# Mutational analysis of a minibinder against an HU family protein

The target was an HU family DNA-binding protein from Chloroflexota.

Target sequence: MINLRKNDMSARVAAKLGVSRTQGDEALNAVLDTIQEALANGDRVVLTGFGSFEIRNVKARKVRPIRGGKAGSLLTVPEHKRVGFKAGAELSKAAN

Starting binder sequence: HPPNMLEQAAEIFNFLRRNLAEEVKEVHKGDERAIRIVNRLYEEAKTFDDFIEMLMEELGFEEV

Predicted structure:
């Protein structure tokens, strides 16, 4: 198993396009920046054949300590947001 | 320019992380081991979800 990092992916993008390493970095960054900017605007990003990205709301929940802590204590984990990704059918097939 | 959704999320993350850490430390007041764990996880977590999961695993919490 190899852990591919951004630089490794940029090199592969450059090879696929037949361009310099710098141009590969720029291409990868442009795609990633475009996704990030769309999500920052609250948009859902659908890349047919790959997957989709969206902002999801995580509901608040109440928790209590199991071990230790002040007796009868109850904490609220507040509502917050996260980025969700859902793999499309083609990407999901690559895993199996 | 007005803050975008990801910038707002980062500001909210810092606020939520700080407030939750303070509440957990108060619940475990006087427990040096628990306080050390909270302080370590505060620095290690990459997202608020990570912080919650790490706290629940190492200190033990259950949903009500």
């Amino acid at each position: 198993m190899i852990n591919l990092r951004k630089n490794d992916m940029s090199a592969r993008v450059a090879a696929k396009l037949g361009v310099s390493r710098t141009q590969g970095d720029e291409a990868l960054n442009a795609v990633l920046d475009t996704i990030q900017e769309a999500l920052a605007n609250g948009d859902r990003v659908v890349l047919t054949g790959f997957g989709s990205f969206e902002i999801r709301n995580v509901k608040a929940r109440k928790v209590r300590p199991i071990r230790g802590g002040k007796a009868g204590s109850l904490l609220t984990v507040p509502e917050h947001k996260r980025v969700g990704f859902k793999a499309g059918a083609e990407l999901s097939k690559a895993a199996n | 320019h007005p803050p975008n959704m990801l910038e707002q999320a980062a500001e909210i993350f810092n606020f939520l992380r700080r407030n939750l850490a303070e509440e957990v430390k108060e619940v475990h007041k006087g427990d040096e081991r628990a306080i050390r764990i909270v302080n370590r996880l505060y620095e290690e977590a990459k997202t608020f979800d990570d912080f919650i999961e790490m706290l629940m695993e190492e200190l033990g919490f259950e949903e009500v």

All structures and changes in binding described here were predicted by computation rather than measured.

## 1. I52T and F61R

The first mutant combined I52T, in helix 3 of the binder, with F61R, in its strand. In the starting design, which served as the initial reference, I52 packed against target V77, and F61 against target V63, R64, P65 and L75. Carrying both mutations, the binder formed a weaker predicted interaction than the reference. It could not be placed reliably on the target, possibly because polar side chains suited these largely hydrophobic sites poorly.

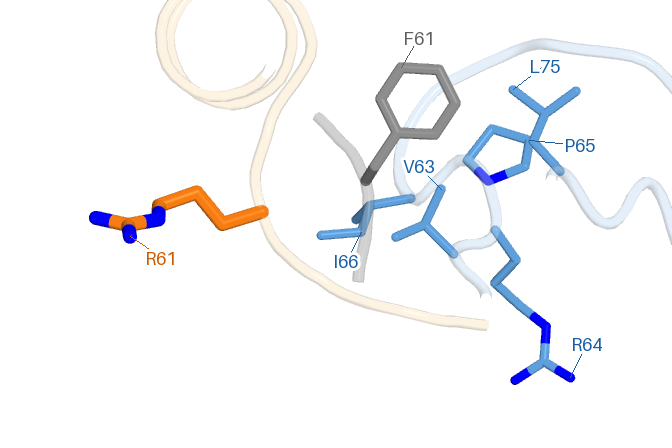
F61R, overlaid on the reference pose near target V63, R64, P65 and L75, with the old side chain gray, the new one orange and target residues blue. Throughout, dashed lines are the polar contacts of just the one model drawn; the text follows the consensus of the predictions, so the two can differ.

## 2. L59E

L59E put a negative charge in helix 3, where the leucine had only grazed target R67. The variant showed reduced predicted binding. No dependable bound structure emerged, so the cause remained unclear, but a nearby arginine was evidently not enough to make glutamate favorable.

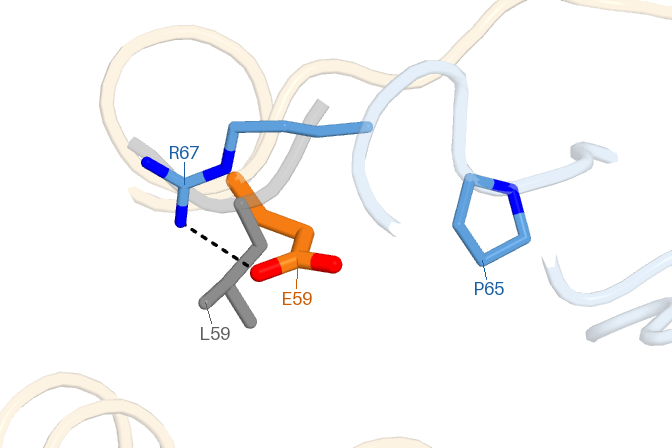
L59E beside target P65 and R67.

## 3. N4S and F61M

N4S altered a loop residue with no stable target contact, while F61M replaced the ring lying against target V63, R64, P65 and L75. After these mutations, the predicted affinity was about the same, and the reference was retained. S4 also made no lasting contact. Binder M61 kept all of the ring's partners except V63, which binder M56 now touched, and binder G60 gained a backbone hydrogen bond with target R67. These gains and losses may have balanced.

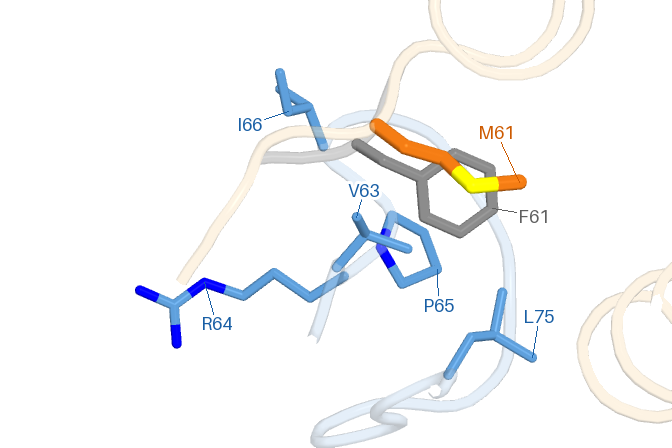
F61M among target V63, R64, P65, I66 and L75.

## 4. A9M and F61M

Here F61M, at the same site beside target P65, was paired with A9M in helix 1, where alanine had no steady partner on the target. With this pair, the binder ended up binding better in the model and became the reference. M9 reached target I55, K81 and R82, binder L6 traded target Q36 for L39, and the changes around M61 recurred. The longer side chain at position 9 plausibly filled unused space, although A9M was not tested alone.

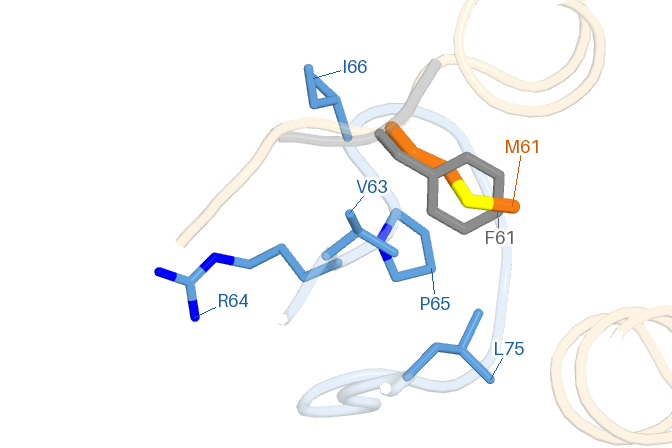
F61M in the mutant also carrying A9M, with target V63, R64, P65 and L75.

## 5. L59H

L59H replaced the helix 3 leucine at the edge of target R67 with histidine. Carrying it, the binder formed a weaker modelled interaction than the reference. H59 likewise only brushed R67. Binder L6, V24 and H28 gained packing, but G60 lost its backbone hydrogen bond with target R67. Together with L59E, this suggested that leucine helped to position the neighboring loop in a way that polar residues did not.

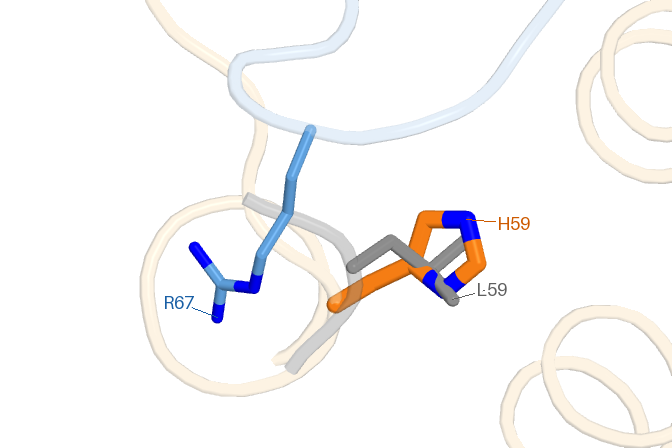
L59H next to target R67.

## 6. N4T and L59R

N4T changed a loop residue that, in the current reference, rested on target A40, and L59R changed the leucine near target R67. The variant showed greatly reduced predicted binding, and its position on the target was uncertain. Repulsion between the arginines or loss of the leucine's structural role could have contributed, but neither could be separated from the effect of N4T.

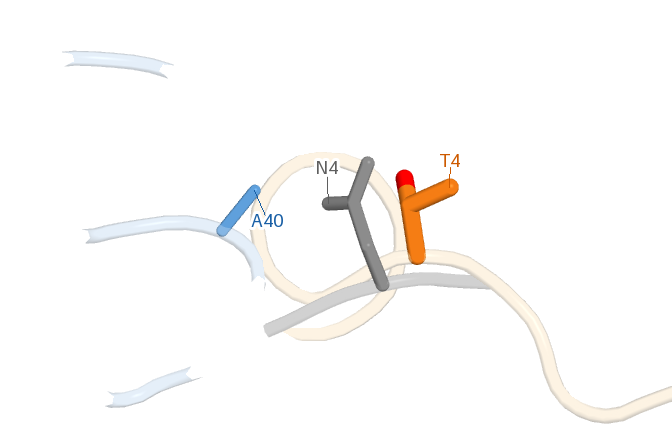
N4T, overlaid on the reference pose, beside target A40.

## 7. I52V

I52V shortened by one carbon the helix 3 side chain touching target V77. After this mutation, the computed affinity was essentially the same, and the reference stood. V52 still reached V77, although binder E58 lost a hydrogen bond from its backbone to target R67. A smaller branched hydrophobic residue appeared sufficient here.

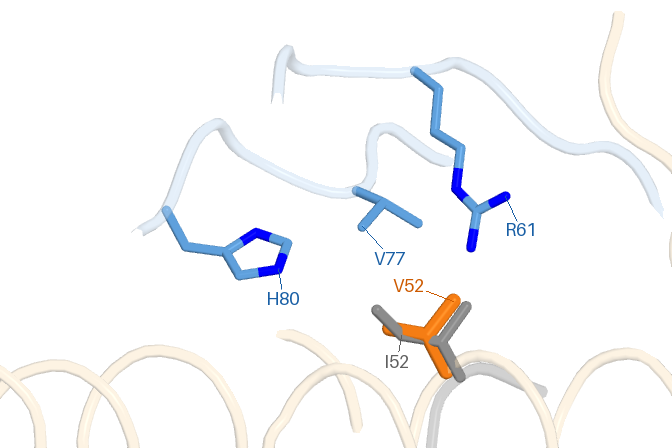
I52V with target R61, V77 and H80.

## 8. M9I and F48I

M9I changed the helix 1 residue lying against target I55, K81 and R82, and F48I removed a helix 3 ring that contacted target V77, P78 and H80. With both isoleucines, the binder ended up with better predicted binding and became the reference. I9 kept the methionine's partners, while I48 kept V77 and H80. Among other shifts, binder D49 gained a salt bridge with target R61, and binder E23 met target L75 as M61 left it. The more compact side chains may have let the helices settle more favorably, though neither could be credited individually.

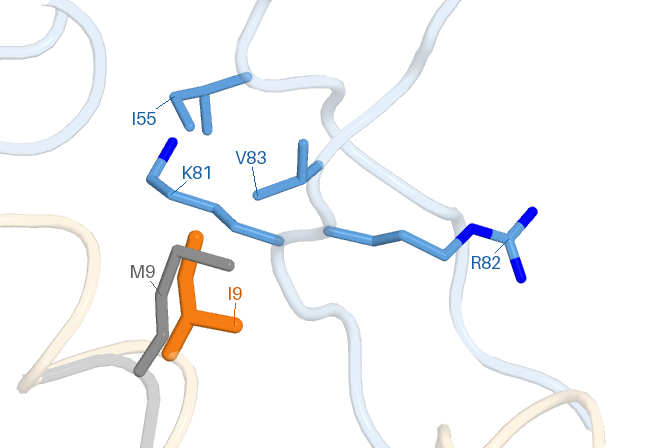
M9I against target I55, K81, R82 and V83.

## 9. N4I and V64A

N4I altered the loop contact with target A40. V64A trimmed the binder's last residue, which packed against target K62, R64 and L74 and shared a backbone hydrogen bond with K62. Carrying these mutations, the binder formed a far weaker predicted interaction than the reference. No reliable complex was obtained. Alanine may have anchored the end of the strand less well, or isoleucine may have disturbed the N-terminal loop.

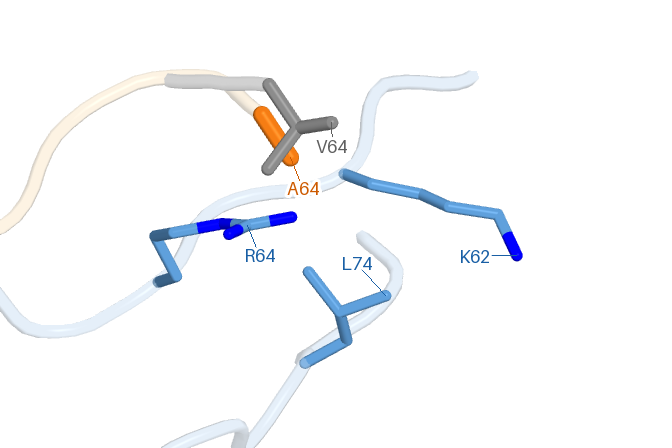
V64A near target K62, R64 and L74.

## 10. N4V and V27Y

N4V, again beside target A40, was combined with V27Y in helix 1. V27 had nestled against target G69, S73 and L75, with a backbone hydrogen bond to K70. The variant showed sharply reduced binding in the model. V4 scarcely reached A40, while Y27 packed instead against target P65, I66, R67 and G72 and hydrogen-bonded to the backbone of R67 and K70. Binder H28 and D31 also engaged R67. These new contacts may have reflected a target loop displaced by the bulky ring, although N4V could also have been responsible for the loss.

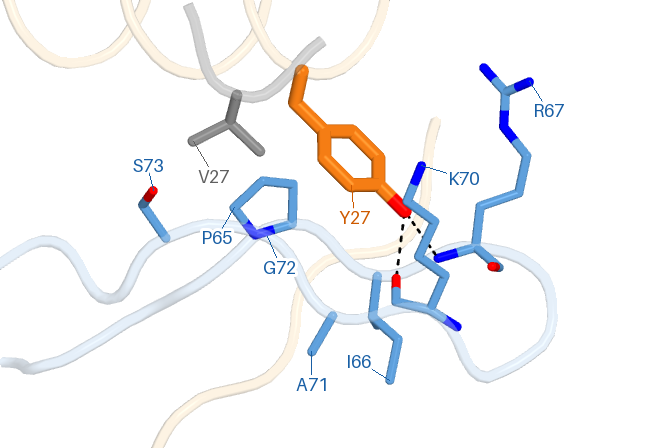
V27Y with target P65, I66, R67, K70, G72 and S73.

## 11. V27N

V27N alone placed a polar side chain where valine had met target G69, K70, S73 and L75. After this mutation, the predicted affinity was lower. N27 touched target P65 and hydrogen-bonded to the backbone of S73, but lost the valine's packing and its backbone bond with K70. As with tyrosine, new polar contacts seemed a poor substitute for the fit of a small hydrophobic residue.

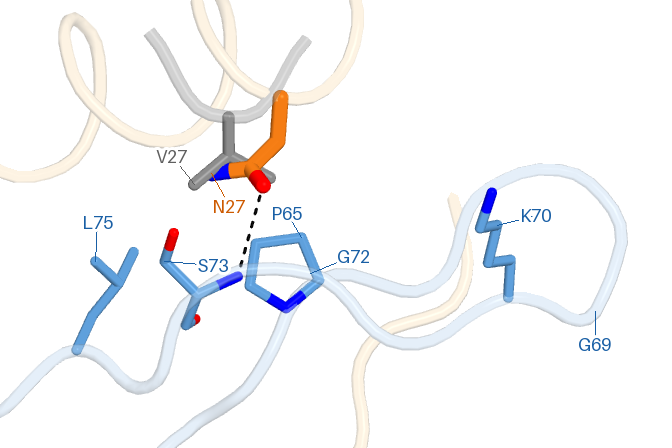
V27N among target P65, G69, K70, S73 and L75.

## 12. I52V

I52V was tested again in the newer reference, where I52 contacted target R61 as well as V77. The binder ended up binding about as well as before in the prediction, and isoleucine was retained. V52 kept R61 but no longer reached V77, suggesting that this particular contact was dispensable.

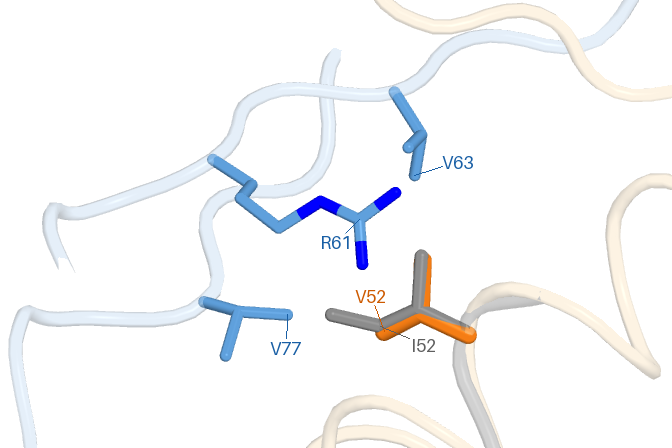
I52V with target R61, V63 and V77.

## 13. I9M and T47Y

I9M restored methionine at the site facing target I55, K81 and R82, while T47Y enlarged a loop residue in marginal contact with R82. Carrying both, the binder formed a weaker computed interaction than the reference. M9 kept the same partners, and Y47 packed against target R82 and V83 and hydrogen-bonded to the V83 backbone. Elsewhere, gains included a salt bridge from binder D50 to R82, whereas binder M5 lost target G42. The contacts, mostly additions, did not explain the decline.

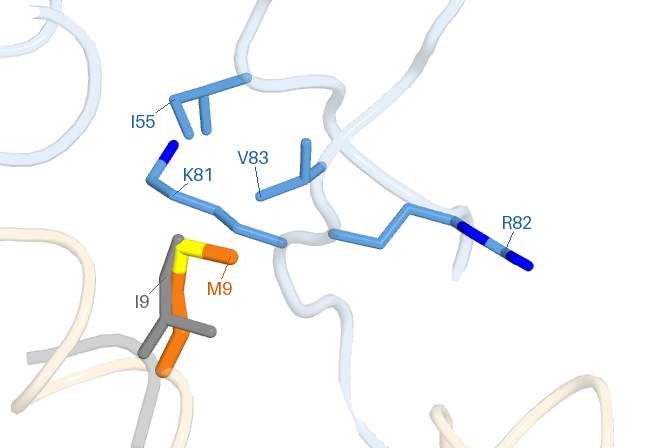
I9M against target I55, K81, R82 and V83.

## 14. N4F and G60F

N4F and G60F introduced aromatic rings into two binder loops, where N4 had touched target A40 and G60 had shared a backbone hydrogen bond with target I66. The variant showed much reduced predicted binding, with no well-defined bound arrangement. Glycine permits backbone angles that are unfavorable for phenylalanine, so the turn into the strand may have been strained, but N4F remained an alternative cause.

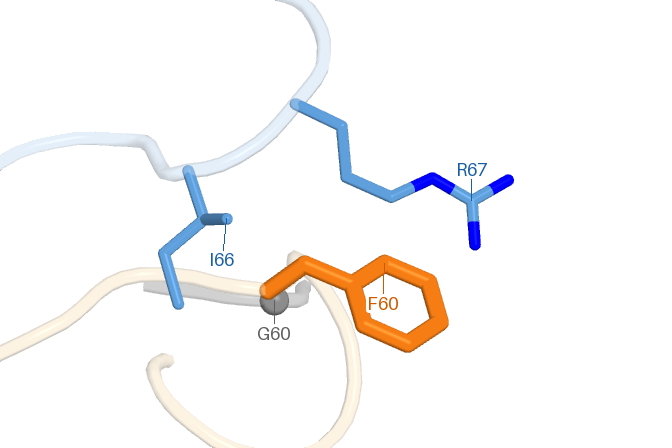
G60F beside target I66 and R67.

## 15. T47E and D49Y

T47E changed the loop residue that skimmed target R82. D49Y replaced a helix 3 aspartate that formed salt bridges with target R61 and R82 and a hydrogen bond with H80. After these mutations, the modelled affinity was far lower. The binder's placement was unresolved. Removing a carboxylate from between two arginines was a plausible cause, and any benefit of the added glutamate did not make up the loss.

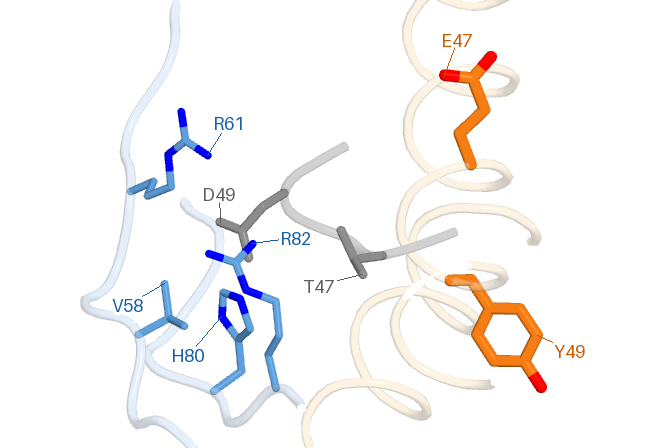
D49Y and T47E, overlaid on the reference pose, with target V58, R61, H80 and R82.

## 16. P3L

P3L altered an N-terminal loop residue that made no persistent contact with the target. With leucine there, the binder ended up with about the same predicted binding, and the mutation was not kept. L3 also stayed clear of the target, consistent with a position outside the interface.

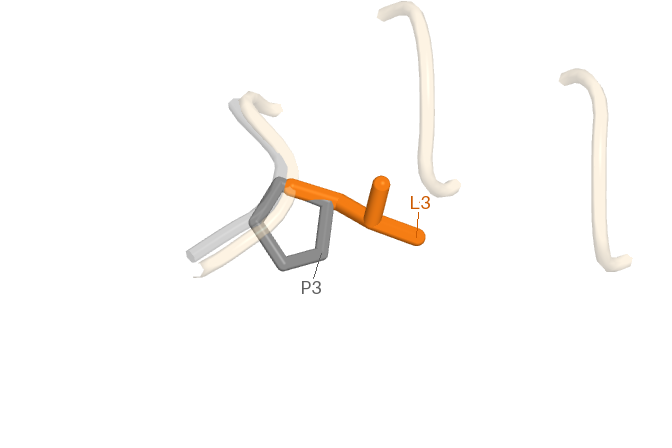
P3L, with no target residue close enough to be drawn.

## 17. D49E

D49E kept the charge but lengthened the side chain that engaged target R61, H80 and R82. Carrying it, the binder formed a weaker predicted interaction than the reference. E49 retained the hydrogen bond to H80 and the salt bridge with R82, but lost the bridge to R61 and the packing against R82. The site therefore appeared sensitive to side-chain length even when charge was conserved.

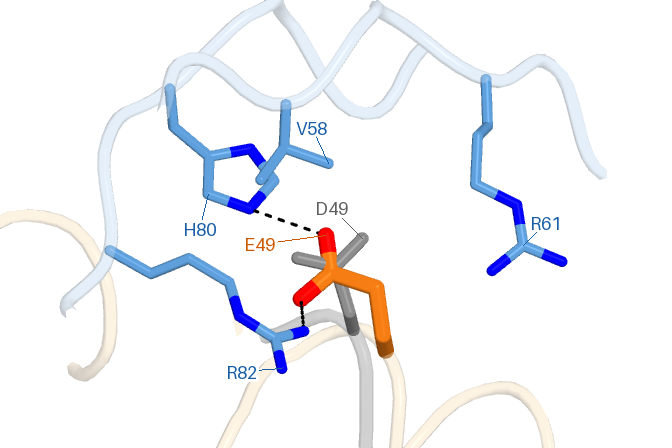
D49E among target V58, R61, H80 and R82.

## 18. F13D

F13D substituted aspartate for a helix 1 phenylalanine that had no stable target contact. The variant showed improved predicted binding and became the reference. D13 made no steady contact either, and binder M5 lost its packing against target G42, so direct contacts did not account for the gain. Longer-range attraction to the positively charged target surface was one possibility.

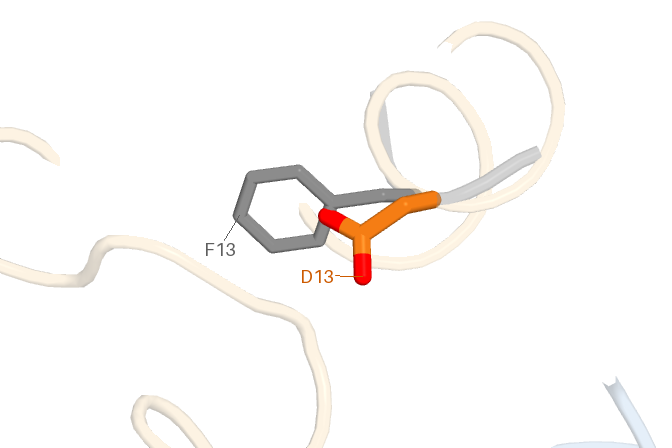
F13D, with no target residue near enough to appear.

## 19. E23L and E63K

E23L changed a helix 1 residue lying against target L75, and E63K reversed the charge of a strand residue that formed a salt bridge with target R61. After these mutations, the predicted affinity was much lower, and no trustworthy binding geometry was found. Lysine may have been repelled by R61, and both mutations removed negative charge facing a basic target, but their effects were not separated.

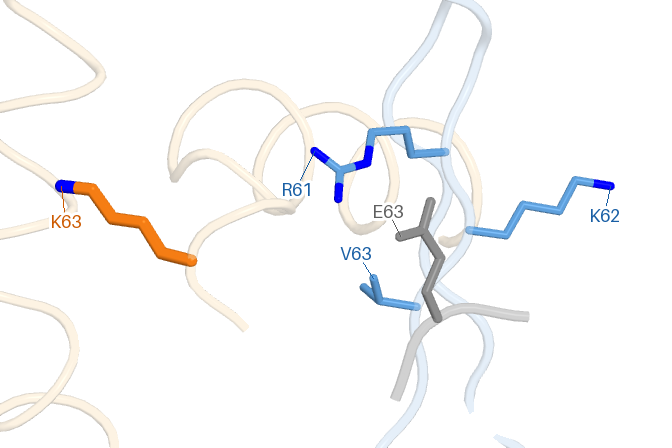
E63K, overlaid on the reference pose, near target R61, K62 and V63.

## The final design and the preferences of the target

The best design was mutant 18, which differed from the start by A9I, F13D, F48I and F61M and was predicted to bind far better, with a confidently modelled interface.

Final binder sequence: HPPNMLEQIAEIDNFLRRNLAEEVKEVHKGDERAIRIVNRLYEEAKTIDDFIEMLMEELGMEEV

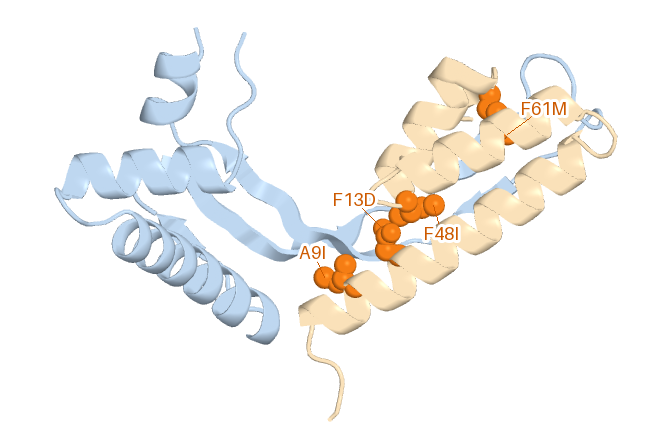
The final complex, with the target pale blue, the binder pale orange and the side chains that differ from the start as orange spheres.

The predictions favored moderately sized hydrophobic side chains along the binder's helices: isoleucine at position 9 against target I55 and K81, valine at 27 against the loop around K70, isoleucine at 48 against V77 and H80, and isoleucine or valine at 52. Binder M5 and L6 covered the region around target A40. At the other end, binder G60, E62 and V64 paired through their backbones with target I66, R64 and K62, with methionine or phenylalanine accommodated at binder position 61.

The predictions also favored well-placed acidic residues: aspartate at 49 between target R61 and R82, glutamates at 62 and 63 facing target R64 and R61, and aspartate at 13 outside the contact surface. They disfavored polar replacements for binder V27 and L59 and a longer side chain at 49. With less certainty, because these mutations came in pairs, they also argued against positive charge at binder positions 61 or 63, bulk at 60 and truncation at 64. Throughout, additional contacts alone were an unreliable guide to predicted affinity.